The starting design is an 87-residue helical minibinder that lays its first helix across the strands and loops of its target, a bacterial DUF1905 domain-containing protein. All structures and binding outcomes here are computed predictions, and none comes from an experiment.

Target sequence: MILEFGGEAIWWRGPAPFVFVPVPADLSAEIKANSSRFTYGWGVIPAIVQIGDTEYTTSLFPKDGRYLVPVKVAVQKAEGVKVGDFVGIRLELVSASLPKGH

Starting binder sequence: SGLSPEEAKEVRPLFQIAAEQYVDDEGDYREVMRLVRELARADDESFAKIVREIARVLAKVMREQGNEEALRYLEKYAAEVAAKAEQ

Computed backbone of the complex, before any changes:
């Protein structure tokens, strides 16, 4: 599953300061409807993310009916992502197992 | 325990994301993720101990980075979660 969208980078305080980009509500619903294909548990979905010229892996964080895309500190520096910026994202979700029709 | 069900459910994914955002060393990342998986099956007493172990690994990483802000948030969060788990 490949999704392309944009969103505003937000600051979020967890165990440490996080920068997230929210997935649009309609795309979040699509991810949730297919989530059993992409997770090995705990409601955390692994993803391949492209921002600008940088590709990295992370996990989507489910919050308040949407998914949030974490932006690694190293990626923030490499791409100049700051809180409040509009960020274009290519998101790739890979099946948790080889394609089996499940 | 003193953790709400929602707080308890968020602890594991939040630590996983902290590892993904802050940890560059593959060995340190694997150690944090091993502990996060152990947290999933912990009883209340073990939960607090494992949270403190995760925090120690992450704190080491943040100190090596010179990231005093992240370290302060981490120590506060881990202490609060561990204390609630022990109630």

Along binder helix 1, L14, I17 and A18 cover a hydrophobic target patch that includes F18, F20 and F61. Beside them, binder E10 forms a salt bridge with target K63, and binder Q16 and E20 hydrogen-bond to target S59. Helix 2 touches target W42, while helix 4 follows the target from R13 to P17. Each variant is built on the best design so far, called the parent, and compared with it.

Is the variant with E10→R and E20→N predicted to bind less or more avidly than the parent? Far less avidly. The first substitution puts a positive charge where glutamate pairs with target K63. The second shortens and neutralizes the side chain that hydrogen-bonds to target T58 and S59. Either could be costly, but the variant cannot be placed reliably on the target, and their effects cannot be separated.

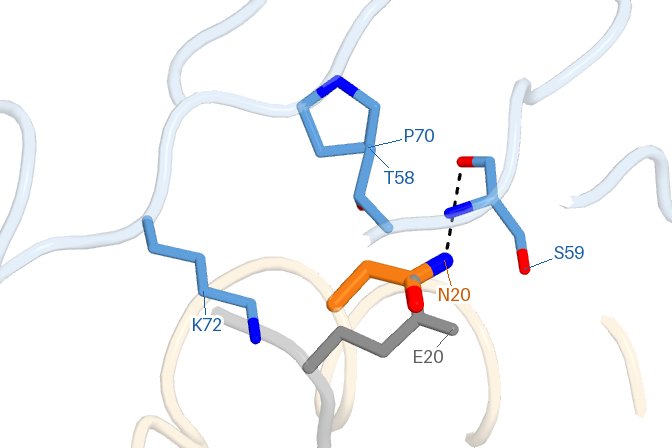
Binder E20→N is shown with the old side chain in gray, the new one in orange, and target T58, S59, P70 and K72 in blue. In every panel, a dashed line is a polar contact in that particular model; the description keeps to bonds found in a majority of the models.

Does E38→K reduce the binder's affinity for the target? No, predicted affinity seems steady. Neither glutamate nor lysine keeps a lasting contact with the target from this helix 2 position, which probably explains why reversing the charge matters so little. The parent keeps E38.

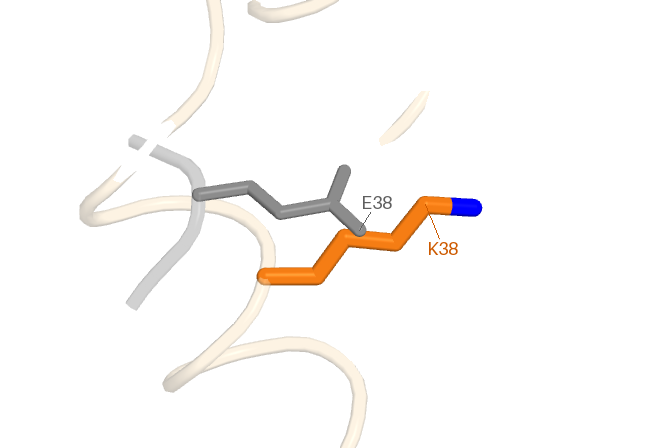
Binder E38→K is shown with no target residue near enough to draw.

Are I17→V and Y22→M together likely to harm binding? Yes, the predicted harm is large. In the parent, I17 rests against target F18, F20, F61 and P70, while Y22 touches target A16, F18 and V73 and hydrogen-bonds to the backbone of target P17. Valine has less reach, and methionine has neither the ring nor the hydroxyl of tyrosine. These are plausible costs, though the variant has no dependable modelled placement in which to check them.

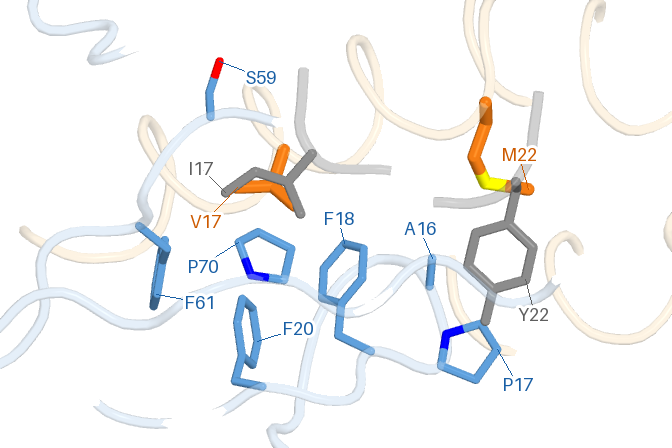
Binder I17→V and Y22→M appear among target A16, P17, F18, F20, F61 and P70.

What is the verdict on I17→A: tighter, looser or the same? About the same, by prediction. Alanine still touches target F18 and F61 but no longer reaches F20 or P70. Binder E20 gains contacts with target P70 and K72, while binder E10 loses its salt bridge. This tolerance of a smaller residue points to Y22→M as the likelier problem in the previous pair, although valine also suits a helix less well than alanine. The parent keeps I17.

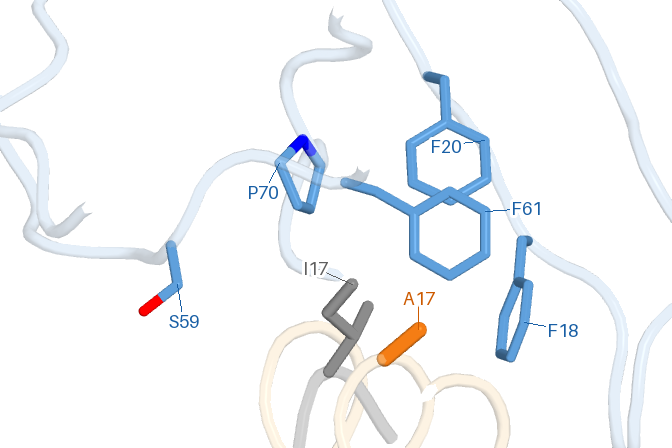
Binder I17→A faces target F18, F20, S59, F61 and P70.

Does M62→Y sacrifice binding strength? No, predicted strength improves greatly. From helix 3, methionine only grazes target A16, whereas tyrosine hydrogen-bonds to the backbone of target P15. Nearby, binder Y73 gains contact with target A16, and binder L74 trades a backbone hydrogen bond for packing against target P15. The rigid ring probably holds its hydroxyl where it can anchor this target loop. This variant becomes the parent.

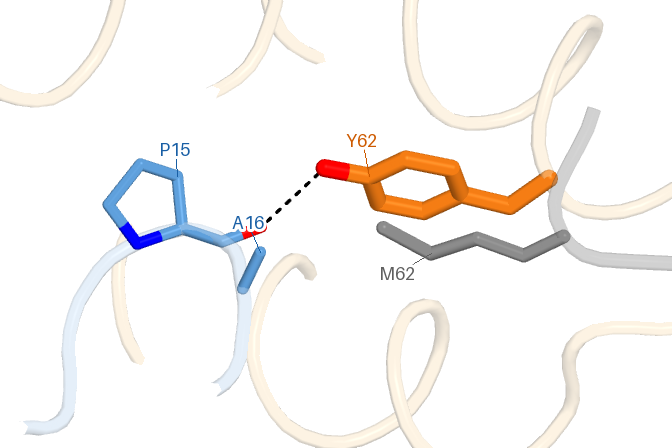
Binder M62→Y is drawn beside target P15 and A16.

Would you expect the Y73→S variant to bind less or more avidly than the parent? More avidly, according to the prediction. The helix 4 tyrosine lies against target W11, R13, A16 and P17. Serine retains the R13 and A16 contacts and adds a hydrogen bond to the backbone of target G14. Glycine leaves a loop's backbone accessible, so a short polar side chain may serve better here than a broad ring. S73 is carried forward.

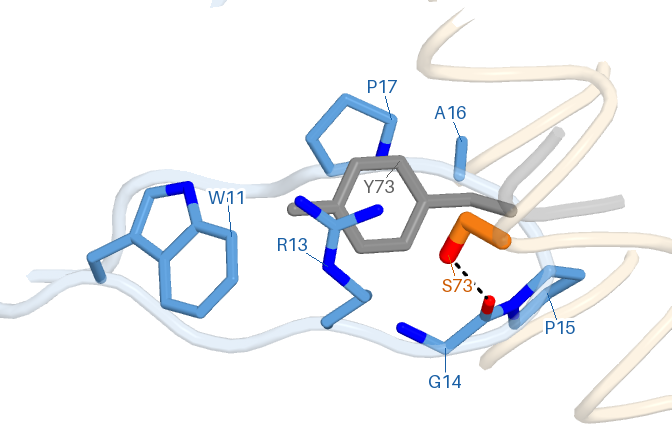
Binder Y73→S is shown with target W11 and the stretch from R13 to P17.

Does combining P13→A with K76→E reduce affinity? No, computed affinity seems to increase. Alanine touches target P62 just as proline does, and it may make helix 1 more regular by restoring a backbone hydrogen-bond donor. Binder L14 and I17 now reach target F20, and binder Q16 reaches target Y40. On helix 4, a lysine with no stable partner becomes a glutamate that brushes target R13, a better charge match. Either substitution could account for the gain, and both enter the parent.

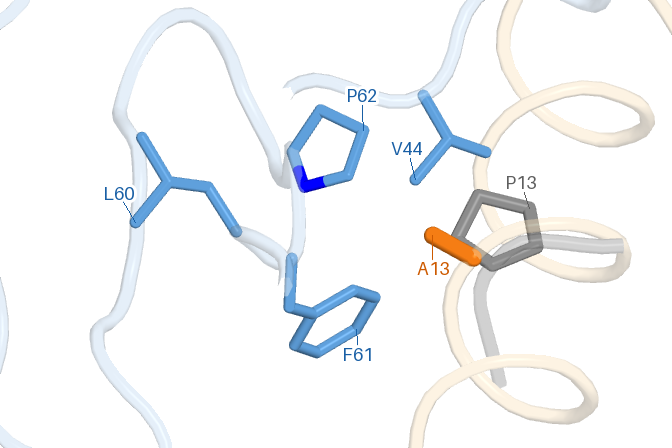
Binder P13→A sits near target V44, L60, F61 and P62.

Is the pair E10→F and Q16→F likely to be harmful to binding? Yes, it is predicted to be harmful. Binder F10 lies against target W12 and K63 but cannot form the glutamate's salt bridge. Binder F16 touches target W42 and S59, to which glutamine makes hydrogen bonds, and binder R12 also loses its bond to the target W42 backbone. The new aromatic packing apparently fails to repay these polar losses, though neither substitution is tested alone. Both are dropped.

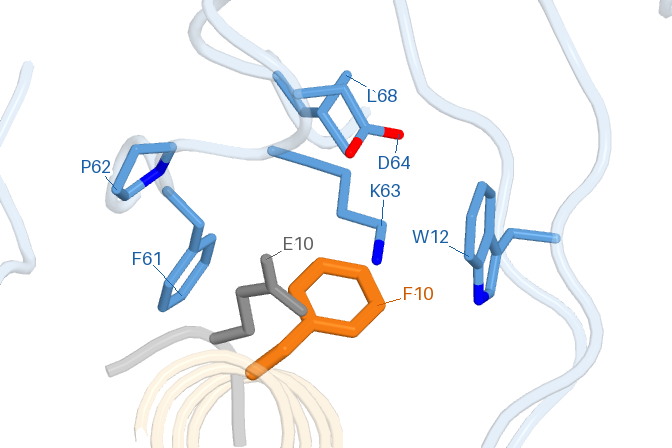
Binder E10→F is surrounded by target W12, F61, P62, K63 and D64.

Does A18→N make modelled binding tighter, looser or the same? Far looser. Alanine fits against target P15 and F18, and asparagine touches the same residues, but binder L14 and I17 both lose contact with target F20. A larger, polar amide probably crowds this hydrophobic spot and sheds water without finding a hydrogen-bond partner. A18 stays.

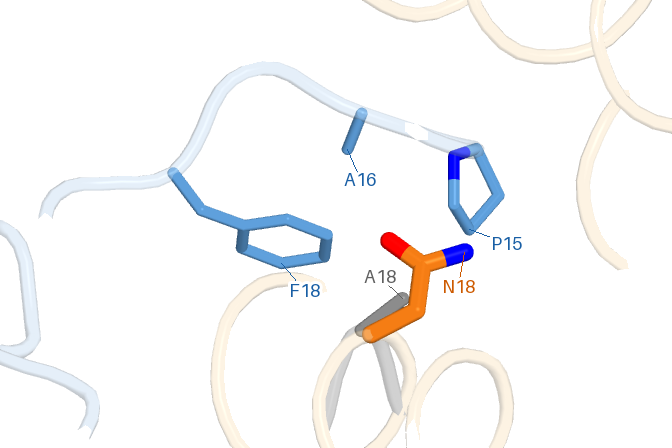
Binder A18→N is shown against target P15, A16 and F18.

Does L58→M sacrifice binding strength? No, computed strength is preserved. This helix 3 leucine only skims target P15, and methionine makes no persistent contact. Binder I17 also slips away from target F20, without an evident penalty. The position seems too peripheral for a swap between similar hydrophobic residues to matter, and the parent keeps L58.

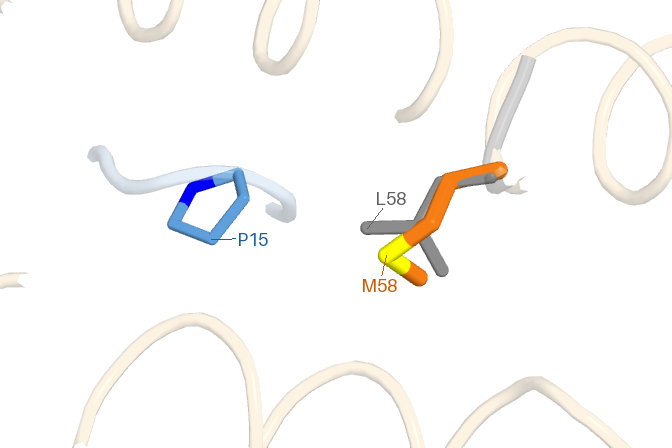
Binder L58→M is drawn with target P15.

Does the variant with R12→W and Y29→Q bind less or more avidly than the parent? About equally, as modelled. Tryptophan preserves arginine's hydrogen bond to the backbone of target W42 and adds packing against that residue. On helix 2, glutamine gives up tyrosine's contact with target K100. A gain and a loss may cancel, or both may be small. Neither substitution is retained.

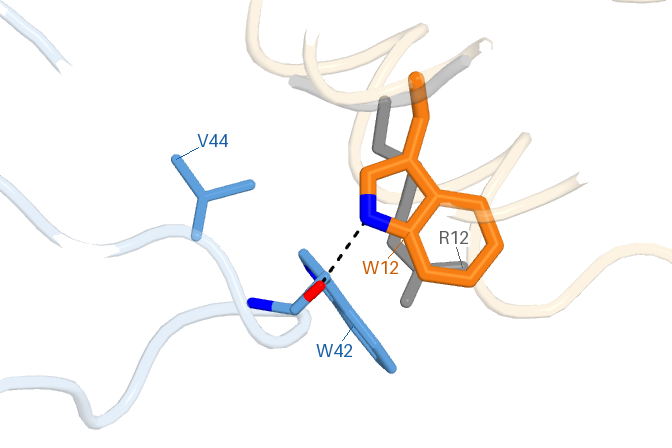
Binder R12→W lies beside target W42 and V44.

Does R37→I lower the binder's affinity? No, affinity is predicted to hold steady. Both side chains lean on target W42 from helix 2, although binder Q16 loses contact with target Y40 in the variant. Arginine probably meets the tryptophan through its hydrocarbon stem, a role that isoleucine can also fill. The parent is unchanged.

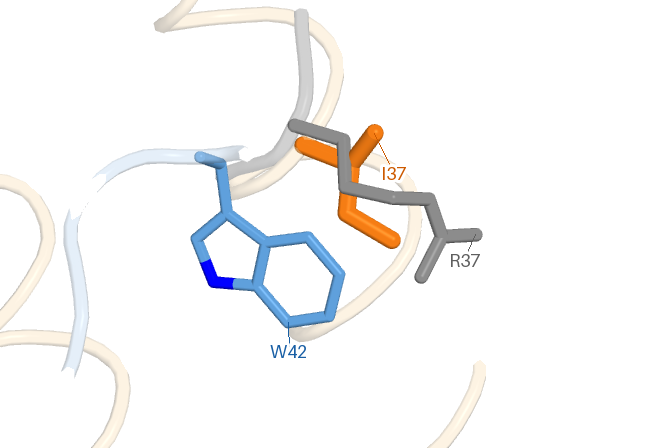
Binder R37→I is shown next to target W42.

Is M33→I likely to be harmful to binding? No, it is expected to be neutral. One helical turn from position 37, methionine also rests on target W42, and isoleucine maintains that contact. The hydrogen bond from binder Q16 to target S59 disappears with no clear cost. The target tryptophan seems to accept either hydrophobic shape, and M33 remains.

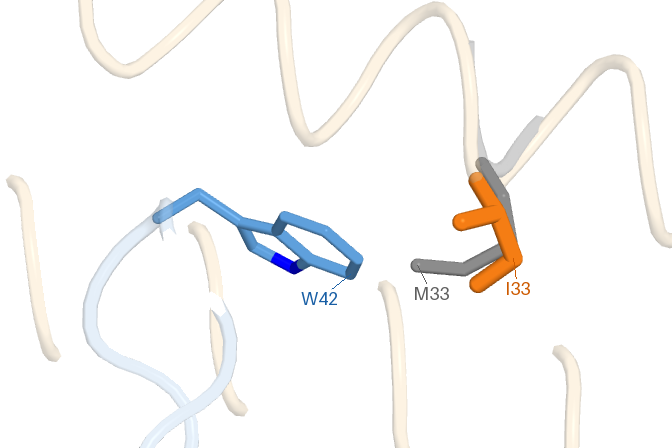
Binder M33→I appears alongside target W42.

What is your verdict on R37→K: tighter, looser or the same? The same, in the prediction. Lysine keeps the positive charge and the contact with target W42, and the other contacts are undisturbed. Since arginine, isoleucine and lysine fare alike, charge appears unimportant here. The parent keeps R37.

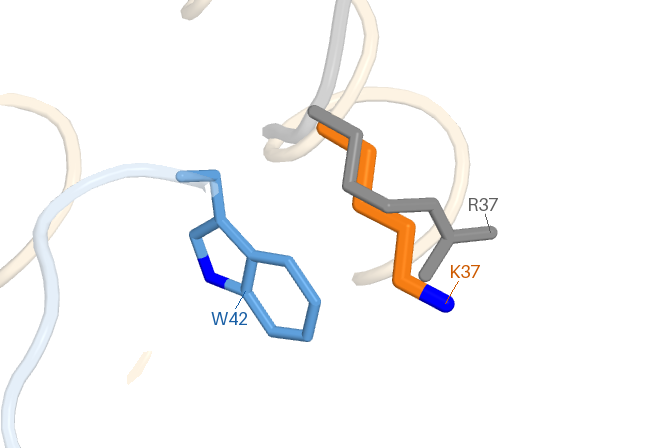
Binder R37→K is drawn with target W42.

Does Q21→L sacrifice binding strength? Yes, predicted strength falls sharply. Near the end of helix 1, glutamine lies against target F18 and K72. Leucine keeps both and adds target P70, yet binder A13, L14 and Q16 lose their respective contacts with target P62, F20 and Y40. The local contacts do not explain so large a drop, although the branched side chain may alter how the whole helix sits. Q21 stays.

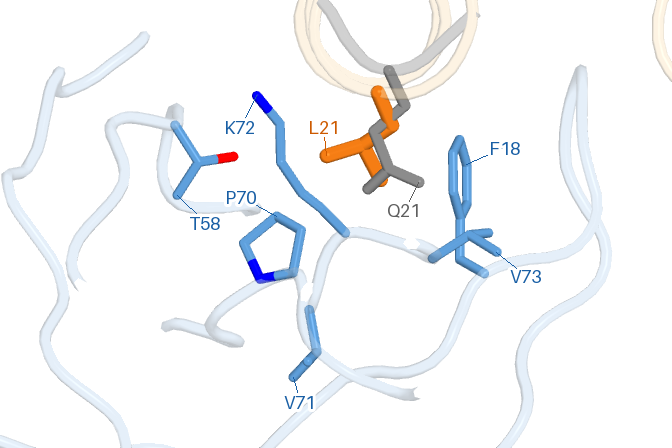
Binder Q21→L is shown among target F18, T58, P70, V71, K72 and V73.

Should the variant with F15→V and E76→D bind less or more avidly than the parent? It is predicted to bind about equally. Valine only just reaches target P15, which phenylalanine packs against, while aspartate makes fuller contact with target R13 than glutamate does. The negative charge is conserved, and the packing changes may be minor or may offset each other. Neither is carried forward.

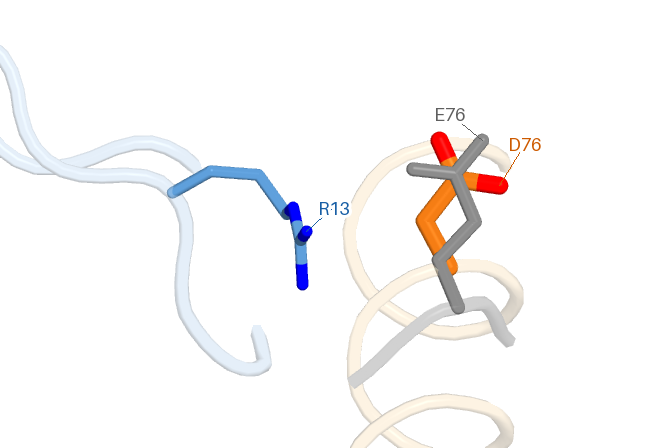
Binder E76→D sits beside target R13.

Does A40→Y reduce the binder's affinity for the target? Yes, modelled affinity drops steeply. The helix 2 alanine tucks against target W42, whereas the tyrosine meets target W12 in a shifted binding arrangement. Binder V32 moves onto target P17 and F18, binder R12 loses its hydrogen bond to target W42, and binder L14 leaves target P15. The likely reason is that the original arrangement has no room for a large ring here. The parent keeps A40.

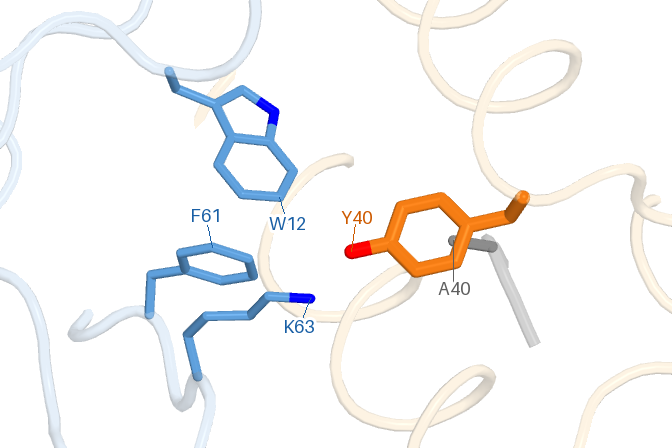
Binder A40→Y is shown near target W12, F61 and K63, with the old binder overlaid on the new pose.

Is L74→R likely to harm binding? No, the prediction is neutral. Leucine presses against target P15 from helix 4, while arginine makes only glancing contact with target G14 and P15. Binder Y62 and S73 may hold this loop well enough to make the leucine's packing dispensable. The parent keeps L74.

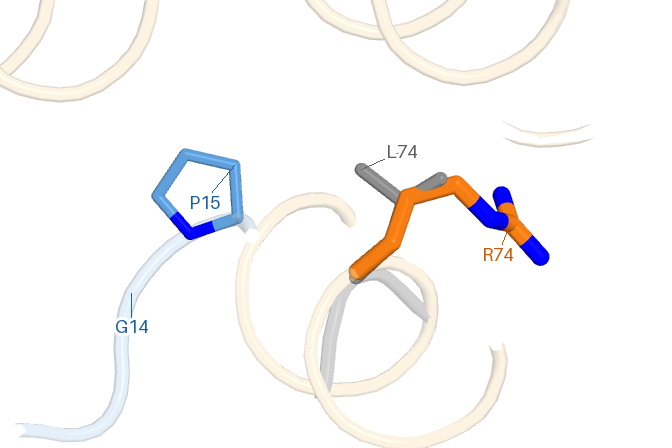
Binder L74→R is drawn near target G14 and P15.

The best design overall carries P13→A, M62→Y, Y73→S and K76→E. It is predicted to bind far better than the starting design, and its interface is modelled with confidence.

Final binder sequence: SGLSPEEAKEVRALFQIAAEQYVDDEGDYREVMRLVRELARADDESFAKIVREIARVLAKVYREQGNEEALRSLEEYAAEVAAKAEQ

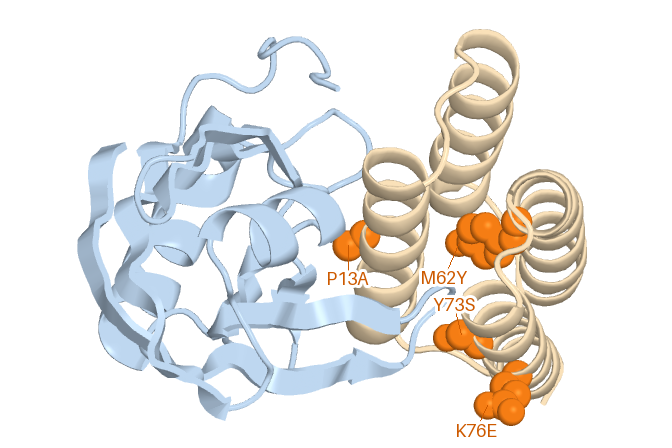
The whole final complex shows the target in pale blue and the binder in pale orange, with side chains that differ from the start as orange spheres.

For this target, the predictions favor a helix that covers the hydrophobic patch around target F18, F20 and F61, supported by hydrogen bonds to the backbone at target G14 and P15. Binder L14, I17 and A18 supply the cover, with alanine also tolerated at 17. Tyrosine at binder position 62 and serine at 73 supply the hydrogen bonds, and each improves predicted binding as a single substitution. Alanine at 13 and glutamate at 76 are favored as a pair.

Around that core, the predictions favor keeping binder Q21 and, on the less direct evidence of paired substitutions, the polar contacts of binder E10, Q16, E20 and Y22. Target W42 accepts several side chains with hydrocarbon surface at binder positions 33 and 37, and the substitutions tried at 38, 58 and 74 make little difference. The changes to avoid, by prediction, are a larger polar residue at 18, leucine at 21, a bulky ring at 40, and trading helix 1's salt bridge and hydrogen bonds for aromatic packing.